# Fitting a nanobody to a DUF6854 domain

A surface that mixes aromatic rings, small polar groups and charged side chains poses a chemical problem: a binder must cover the greasy parts without denying the polar ones their hydrogen bonds. The target here, a DUF6854 domain-containing protein from Reyranella, offers such a surface across helices and strands. Every structure and outcome below is a model's prediction, not a measurement.

Target sequence: MTVTVVTRWTTPDAAASTAIAKRSKALWMKNGALDVRLNQIFTGPDTGNWLFIVVFADMAAYAKSFSTVSGSPDLQALLAENAKVGAVMHERMLLVGADI

Starting nanobody: QVQLVETGGGLVQAGGSLRLSCATSGFSSNYFFEGWYRQAPGKERELVASIINGRVTVYADSVKGRFTISRDNAKNTISLEMNSLKPDDTAVYYCNIILDILTYKPNWGQGTQVTVSS

Computed backbone of the complex, before any changes:
């Protein structure tokens, strides 16, 4: 069953934040992600917020990837750049796919 | 405020065993992420073992079957039991804790030296 990490966030500077998101995608893709997407919420109460979405093949793939990346300075550097831009992380969820 | 203190390092002969401990203070709750990392001279810090959300364990391929990570909730310690030690295991070992998934903020210990002589 796939494992997906969804981060909902806002930014005062979409161009700067999307450039950082592109580098974040490269980091996760190098570290076992199957796919990385960036979406902007189009409807509902959180309209205009951003979703950064990272997909892994299963829980083992996620666990290995996160353990490796969280110990490296690369993740912390990207988080610091986001903070400098003024981006705010509102919610982060780890989702386990259901069979359908 | 989370404070981490590693203990149990030292000098040991190849084939020997050590048990590292990481004592935490200021928290008694489960953590999102708990891990041991190591850094040898001239090398980048690398993962050794981790526990995610108290349920999923990860081991580096180089230590699998020889090392065991565990959590003792009563003592608020994270342990790394190291058996069949090799000279290549020589490094400074660090514990790291991330309290929640939202911030990804690491809390690093100061490190403890492990030296494995041939």
């Amino acid at each position: 069953m796939t494992v997906t990490v969804v981060t909902r966030w806002t930014t005062p500077d979409a161009a700067a934040s999307t450039a950082i998101a592109k580098r974040s995608k490269a980091l996760w893709m190098k570290n076992g992600a199957l796919d990385v997407r960036l979406n902007q919420i189009f409807t509902g109460p959180d309209t205009g917020n951003w979703l950064f979405i990272v997909v892994f093949a299963d829980m083992a793939a996620y666990a290995k990837s996160f353990s490796t990346v969280s110990g490296s300075p690369d993740l912390q550097a990207l988080l610091a750049e986001n903070a400098k831009v003024g981006a705010v992380m509102h919610e982060r969820m780890l989702l386990v796919g259901a069979d359908i | 405020q989370v404070q981490l203190v590693e203990t149990g390092g030292g000098l040991v002969q190849a084939g020997g065993s050590l048990r590292l401990s990481c004592a935490t203070s200021g928290f008694s709750s489960n953590y999102f992420f708990e891990g041991w990392y190591r850094q040898a001279p001239g090398k980048e810090r690398e993962l050794v073992a981790s526990i995610i959300n108290g349920r999923v364990t990860v081991y580096a391929d180089s230590v699998k079957g020889r090392f065991t990570i565990s959590r003792d909730n009563a003592k608020n310690t994270i342990s790394l039991e190291m058996n069949s030690l090799k000279p290549d295991d020589t490094a400074v070992y660090y514990c790291n804790i991330i309290l929640d998934i939202l911030t990804y903020k690491p809390n690093w210990g100061q490190g403890t030296q492990v030296t494995v002589s041939s």

Residues are numbered sequentially along each chain, without an antibody scheme. All changes are in the binder, and each mutant is compared with the parent, the best design up to that point.

## F32L and I52P

What follows from leucine in CDR1 and proline in CDR2? The mutant ranks far lower. In the parent, F32 and I52 both lie against target F66, and I52 also meets Y62 and A63. Both replacements could thin this hydrophobic cover, but the model finds no reliable placement to show how.

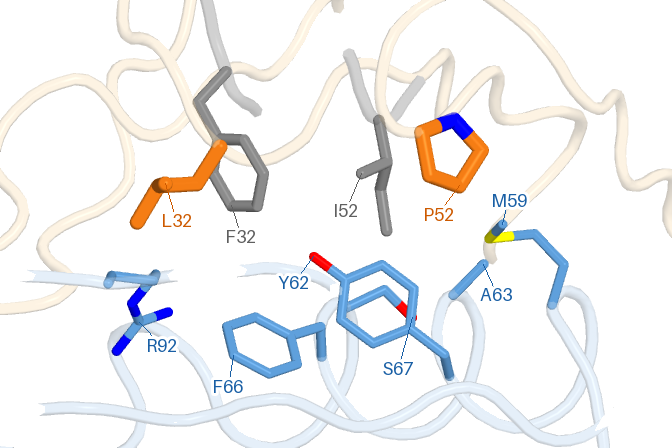
F32L and I52P near target Y62, A63 and F66, with old side chains gray, new ones orange and target residues blue. In every panel, a dashed line is a polar contact in that particular model; a bond that most other predictions lack is treated as absent in the text.

## F32Y and I98A

How does an added hydroxyl in CDR1 combine with a shorter side chain in CDR3? It comes out behind in the prediction. A98 still reaches target F66, but Y32 loses steady contact. The binder moves, and its Y37 and S50 give up their hydrogen bonds to target S67. Either change could have loosened the fit.

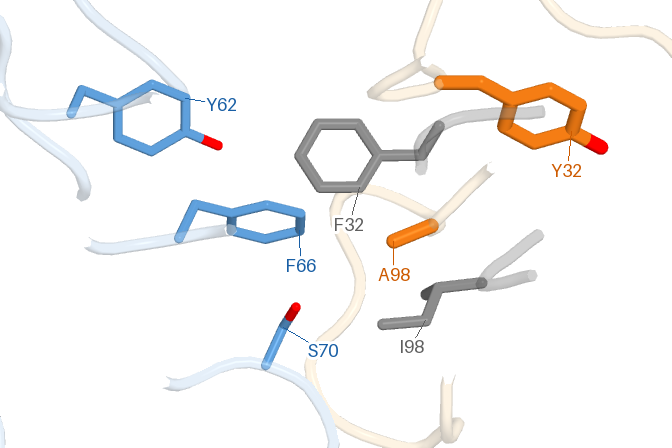
F32Y and I98A with target Y62, F66 and S70.

## F32W and F33L

What if one CDR1 ring grows while its neighbor becomes leucine? The mutant is more likely to bind, by the model, and becomes the parent. F32 met only target F66, whereas W32 also covers Y62 and L94 and hydrogen-bonds to Y62. L33 keeps the old contacts with target F66 and S67. Tryptophan's broad ring and NH donor plausibly suit this patch, though the two changes share the credit.

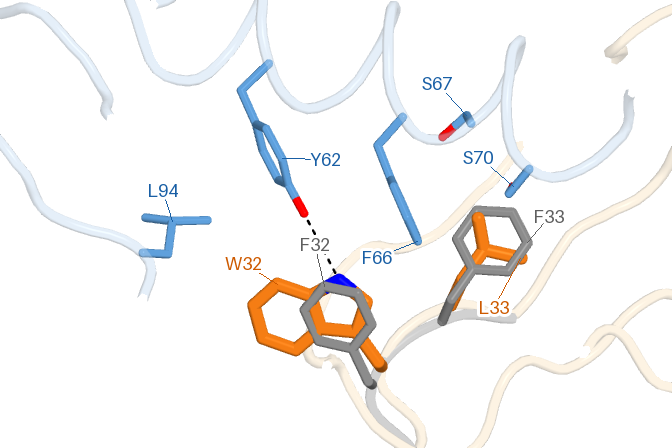
F32W and F33L among target Y62, F66, S67 and L94.

## D100S and L102F

How does CDR3 fare with one less charge and a new ring? The predicted effect is strongly negative. D100 had no regular target partner, while L102 rested against target M89 and E91 and bonded to R92 through its backbone. Without a trustworthy mutant structure, the cause stays open.

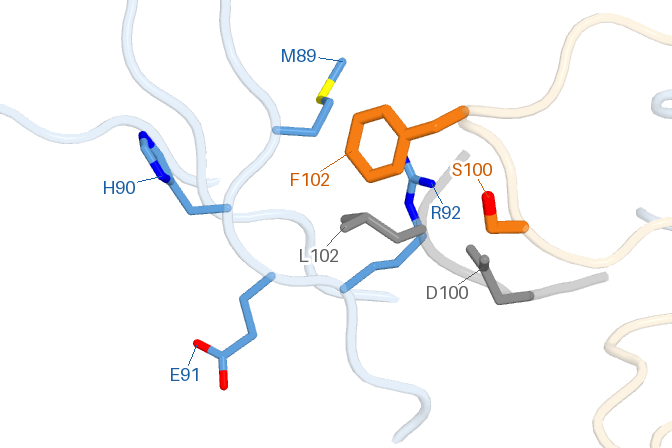
D100S and L102F overlaid on the parent's pose, beside target M89, E91 and R92.

## S29G and I101Y

What do glycine in CDR1 and tyrosine in CDR3 bring? This mutant ranks higher, and both changes carry forward. Position 29 stays off the target. Y101 lies against target R92, as I101 did, but lacks its backbone hydrogen bond, and binder L102 leaves target M89 and E91. A ring can pair well with arginine's flat charged group, yet the contacts alone do not explain the gain.

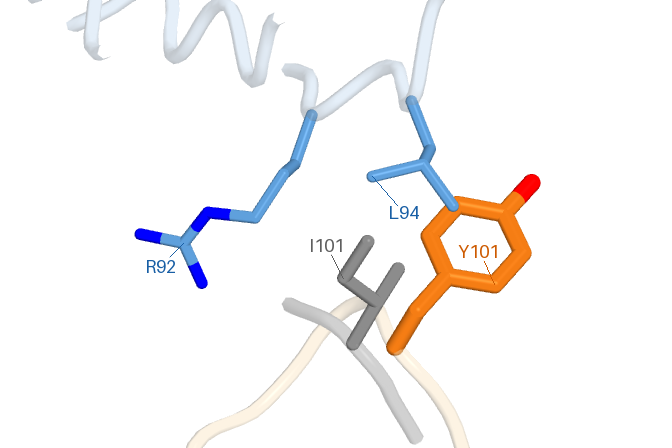
I101Y with target R92 and L94.

## Y104R and P106I

Suppose CDR3 trades tyrosine for arginine and proline for isoleucine: what then? The mutant falls far behind in the prediction. Y104 touched target F66, L75 and R92 and hydrogen-bonded to Q76 and R92, while P106 met Q76. Neither replacement holds a contact, and the binder repositions. A positive charge probably sits poorly near target R92, and losing proline may relax the loop.

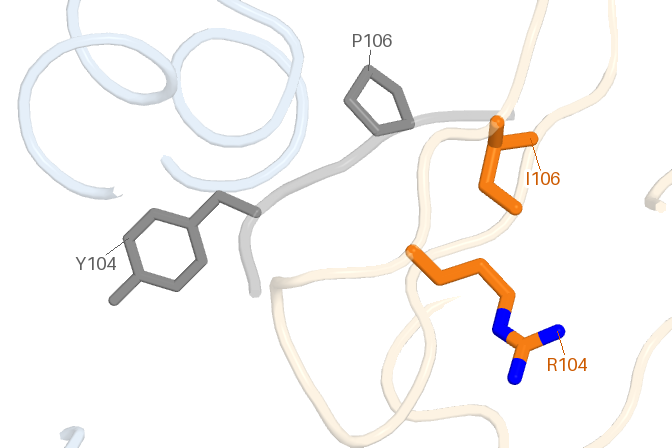
Y104R and P106I, with the old binder overlaid on the new pose and no target residue close enough to draw.

## L102W and P106R

What happens with two larger side chains in CDR3? By the model, binding becomes much less likely. W102 spreads over target T7, L79, M89 and R92 but lacks L102's backbone bond to R92. R106 leaves target Q76 and hydrogen-bonds to S70 and the S67 backbone. As the binder shifts, its W32 loses target Y62 and F66, so the new contacts seem to come at the expense of more useful ones.

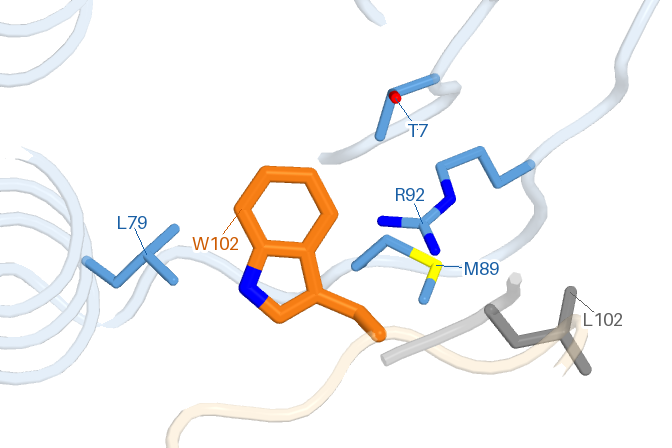
L102W among target T7, L79, M89 and R92.

## W32F and L33F

What does restoring both original CDR1 phenylalanines do? The mutant ranks much lower. Each ring touches only target F66: position 32 loses Y62, its hydrogen bond included, and L94, while position 33 loses S67. This supports the value of W32 and L33 as a pair without separating them.

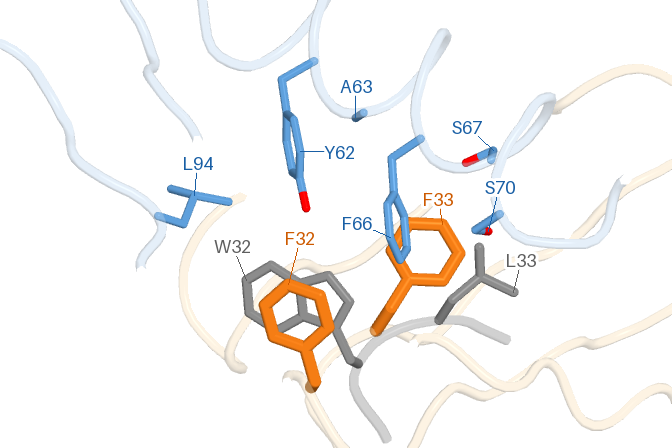
W32F and L33F near target Y62, F66, S67 and L94.

## Y31P and L102Y

How do proline in CDR1 and tyrosine in CDR3 work together? The predicted effect is positive, making this the new parent. Position 31 has no steady target contact before or after, and Y102 keeps L102's side-chain contact and backbone bond with target R92. Elsewhere, binder Y104 gains target W28 and L79, while binder W108 leaves G71. Better seating of Y104 may explain the result, and either change could bring it about.

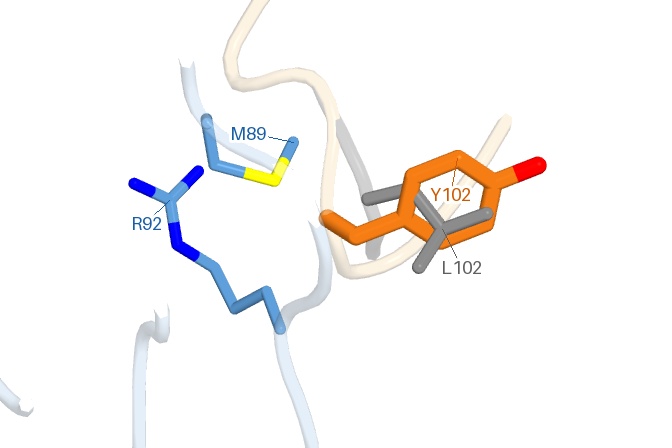
L102Y beside target M89 and R92.

## I52P and Y101F

What comes of proline in CDR2 with one hydroxyl removed from CDR3? The mutant comes out well behind in the prediction. P52 keeps target A63 but loses I52's contact with F66. F101 settles against target V5, R92, M93 and L94, where Y101 only brushed the surface, and binder Y104 loses target L79. Uncovering F66 may cost more than the closer ring gains.

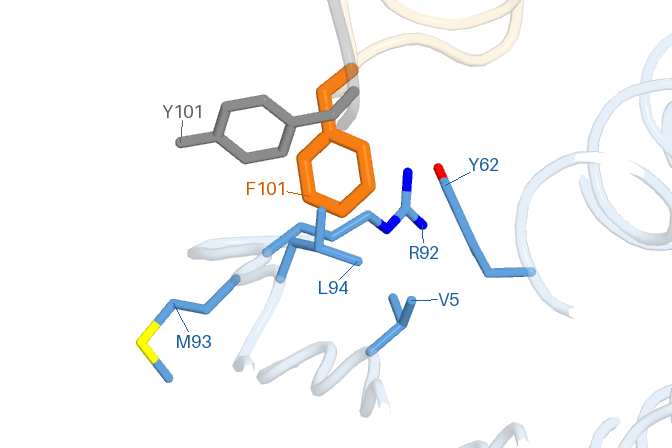
Y101F with target V5, R92, M93 and L94.

## L33F and Y101K

What about a ring in CDR1 and a lysine in CDR3? The model rates this mutant far less likely to bind. It cannot place the binder with confidence, so any reason is conjecture. F33 may crowd the space L33 fills at target F66 and S67, and K101 would bring like charge toward target R92.

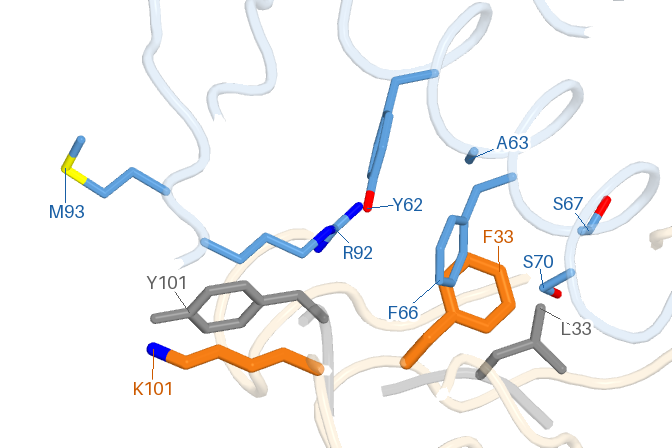
L33F and Y101K near target F66, S67 and R92.

## S50V and P106L

How does the design respond to valine in CDR2 and leucine in CDR3? Its rank drops sharply. Valine has no hydroxyl to keep S50's hydrogen bond to target S67, and only grazes A63. L106 retains target G71 but exchanges Q76 for S70. Binder W32 and L33 both lose target F66, suggesting a disturbance that spreads beyond the changed positions.

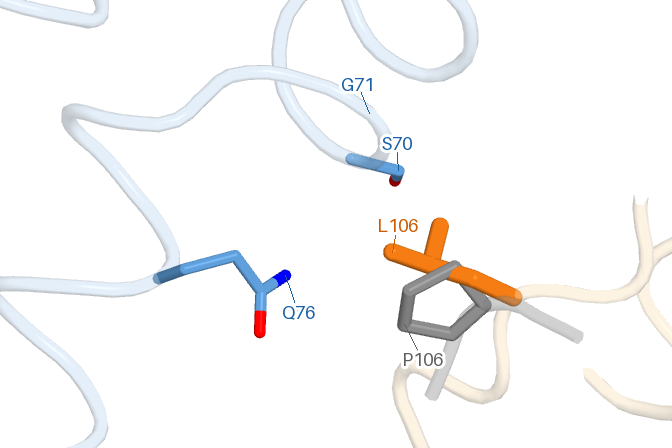
P106L with target S70, G71 and Q76.

## D100E and Y104S

What results from a longer acid and a serine in CDR3? The predicted effect is large and negative, and no dependable complex emerges. D100 only skimmed target F66, but Y104 nestled among target W28, F66, S70, L75, L79 and R92. Serine is too small to fill that space, making it the likelier cause, though E100 may contribute.

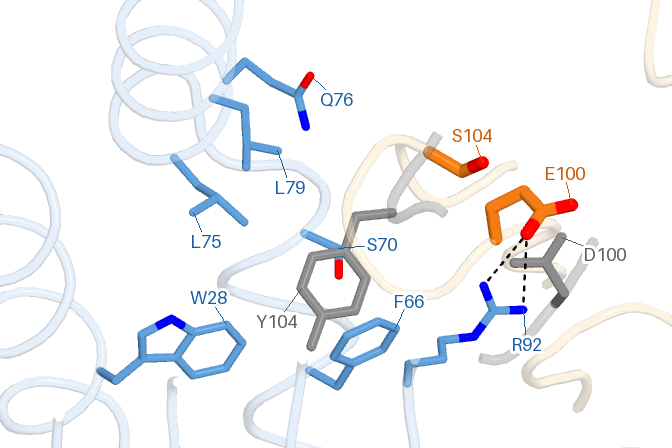
D100E and Y104S near target W28, F66, L75, L79 and R92.

## L33F and T103R

What if phenylalanine in CDR1 comes with arginine in CDR3? The mutant ranks far below the parent. F33 meets target F66 and S67 just as L33 does, and R103, like T103, only brushes target R92. These contacts do not explain the loss, although crowding or charge repulsion is possible.

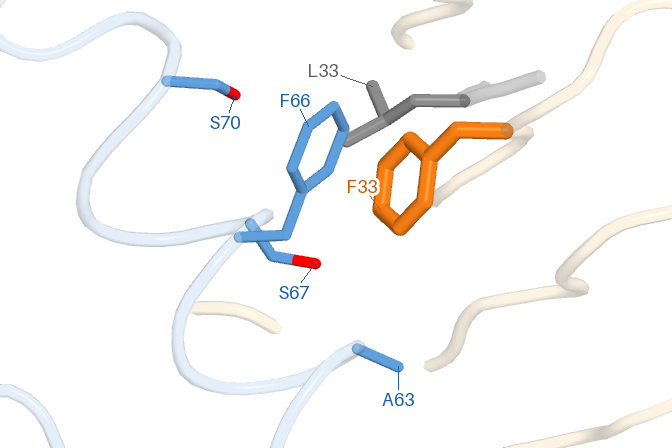
L33F with target A63, F66, S67 and S70.

## I52F and Y104D

How do a ring in CDR2 and an acid in CDR3 fare? They leave the mutant far behind in the prediction. F52 adds target Y62 to I52's contacts with A63 and F66. D104 forms a salt bridge with target R92 and keeps L79 and the backbone bond to Q76, but abandons W28, F66, S70 and L75. An exposed charge pair probably cannot repay the loss of a buried ring.

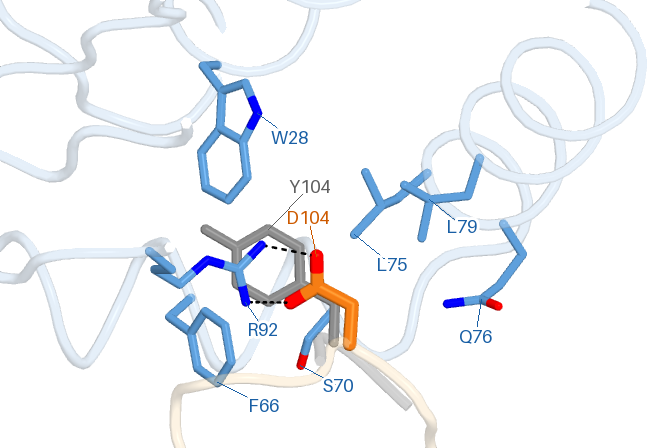
Y104D among target W28, F66, L75, Q76, L79 and R92.

## I52Y and T103N

What do tyrosine in CDR2 and asparagine in CDR3 do? Binding is much less likely, by the model, which settles on no credible arrangement. I52 fitted against target A63 and F66, whereas T103 hardly reached R92. Tyrosine may suit that hydrophobic spot poorly, but N103 could also alter the loop.

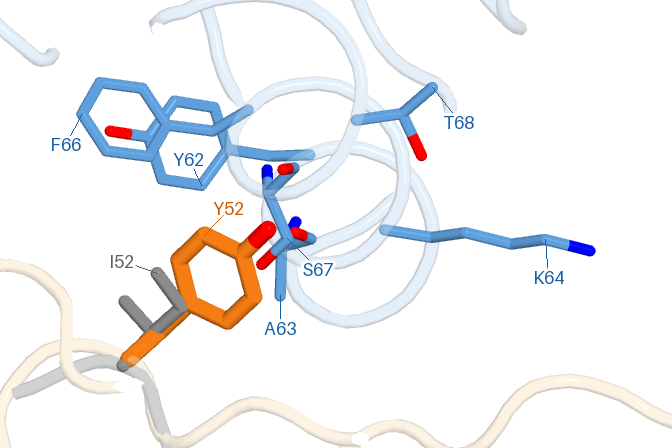
I52Y overlaid on the parent's pose, near target Y62, A63 and F66.

## L33P and Y104G

What follows from proline in CDR1 and glycine in CDR3? The predicted effect is heavily negative, with the binder's position left uncertain. Proline restricts the backbone where L33 met target F66 and S67, and glycine removes the ring that lay among target W28, L75 and L79. Either could undo the fit.

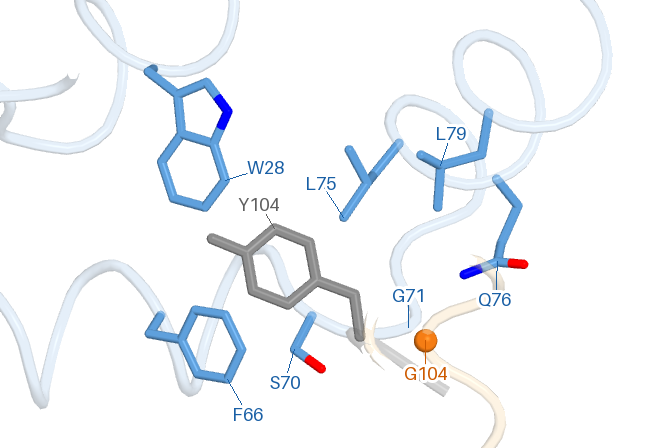
Y104G with target W28, F66, L75 and L79.

## What this target wants from a binder

The best design overall carries S29G, Y31P, F32W, F33L, I101Y and L102Y. It ranks far above the start, with a confidently predicted interface.

Final nanobody: QVQLVETGGGLVQAGGSLRLSCATSGFSGNPWLEGWYRQAPGKERELVASIINGRVTVYADSVKGRFTISRDNAKNTISLEMNSLKPDDTAVYYCNIILDYYTYKPNWGQGTQVTVSS

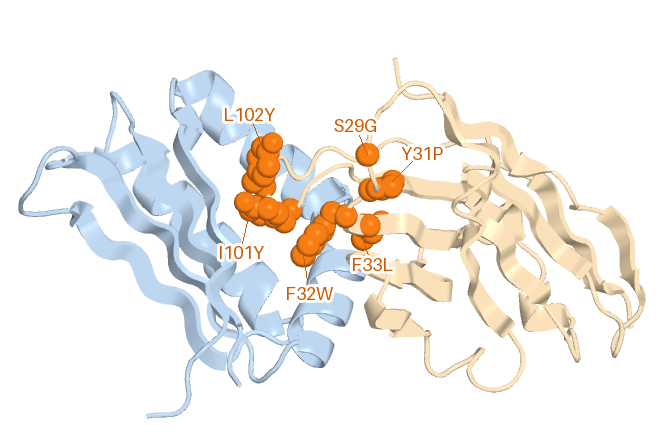
The final complex, with the target pale blue, the binder pale orange and side chains that differ from the start as orange spheres.

The predictions favor hydrophobic cover around target F66, supplied by binder W32, L33, I52, I98 and Y104. Tryptophan at 32 also reaches target L94 and hydrogen-bonds to Y62, with medium-sized aliphatic side chains favored at 33 and 52. Position 104 appears to need a large aromatic to sit among target W28, L75 and L79, since every mutant with a charged or tiny residue there ranks far lower.

Polar contacts complete the modelled fit. The hydroxyls of binder Y37 and S50 bond to target S67, and the backbones of binder Y102 and Y104 bond to target R92 and Q76. Tyrosines at 101 and 102 are favored near target R92, as is proline at 106 against target G71 and Q76.

The predictions argue against proline or rings at 52, phenylalanine or proline at 33, positive charges near target R92, and new contacts that pull the binder off target F66. Because the changes all come in pairs, these single-position preferences remain inferences.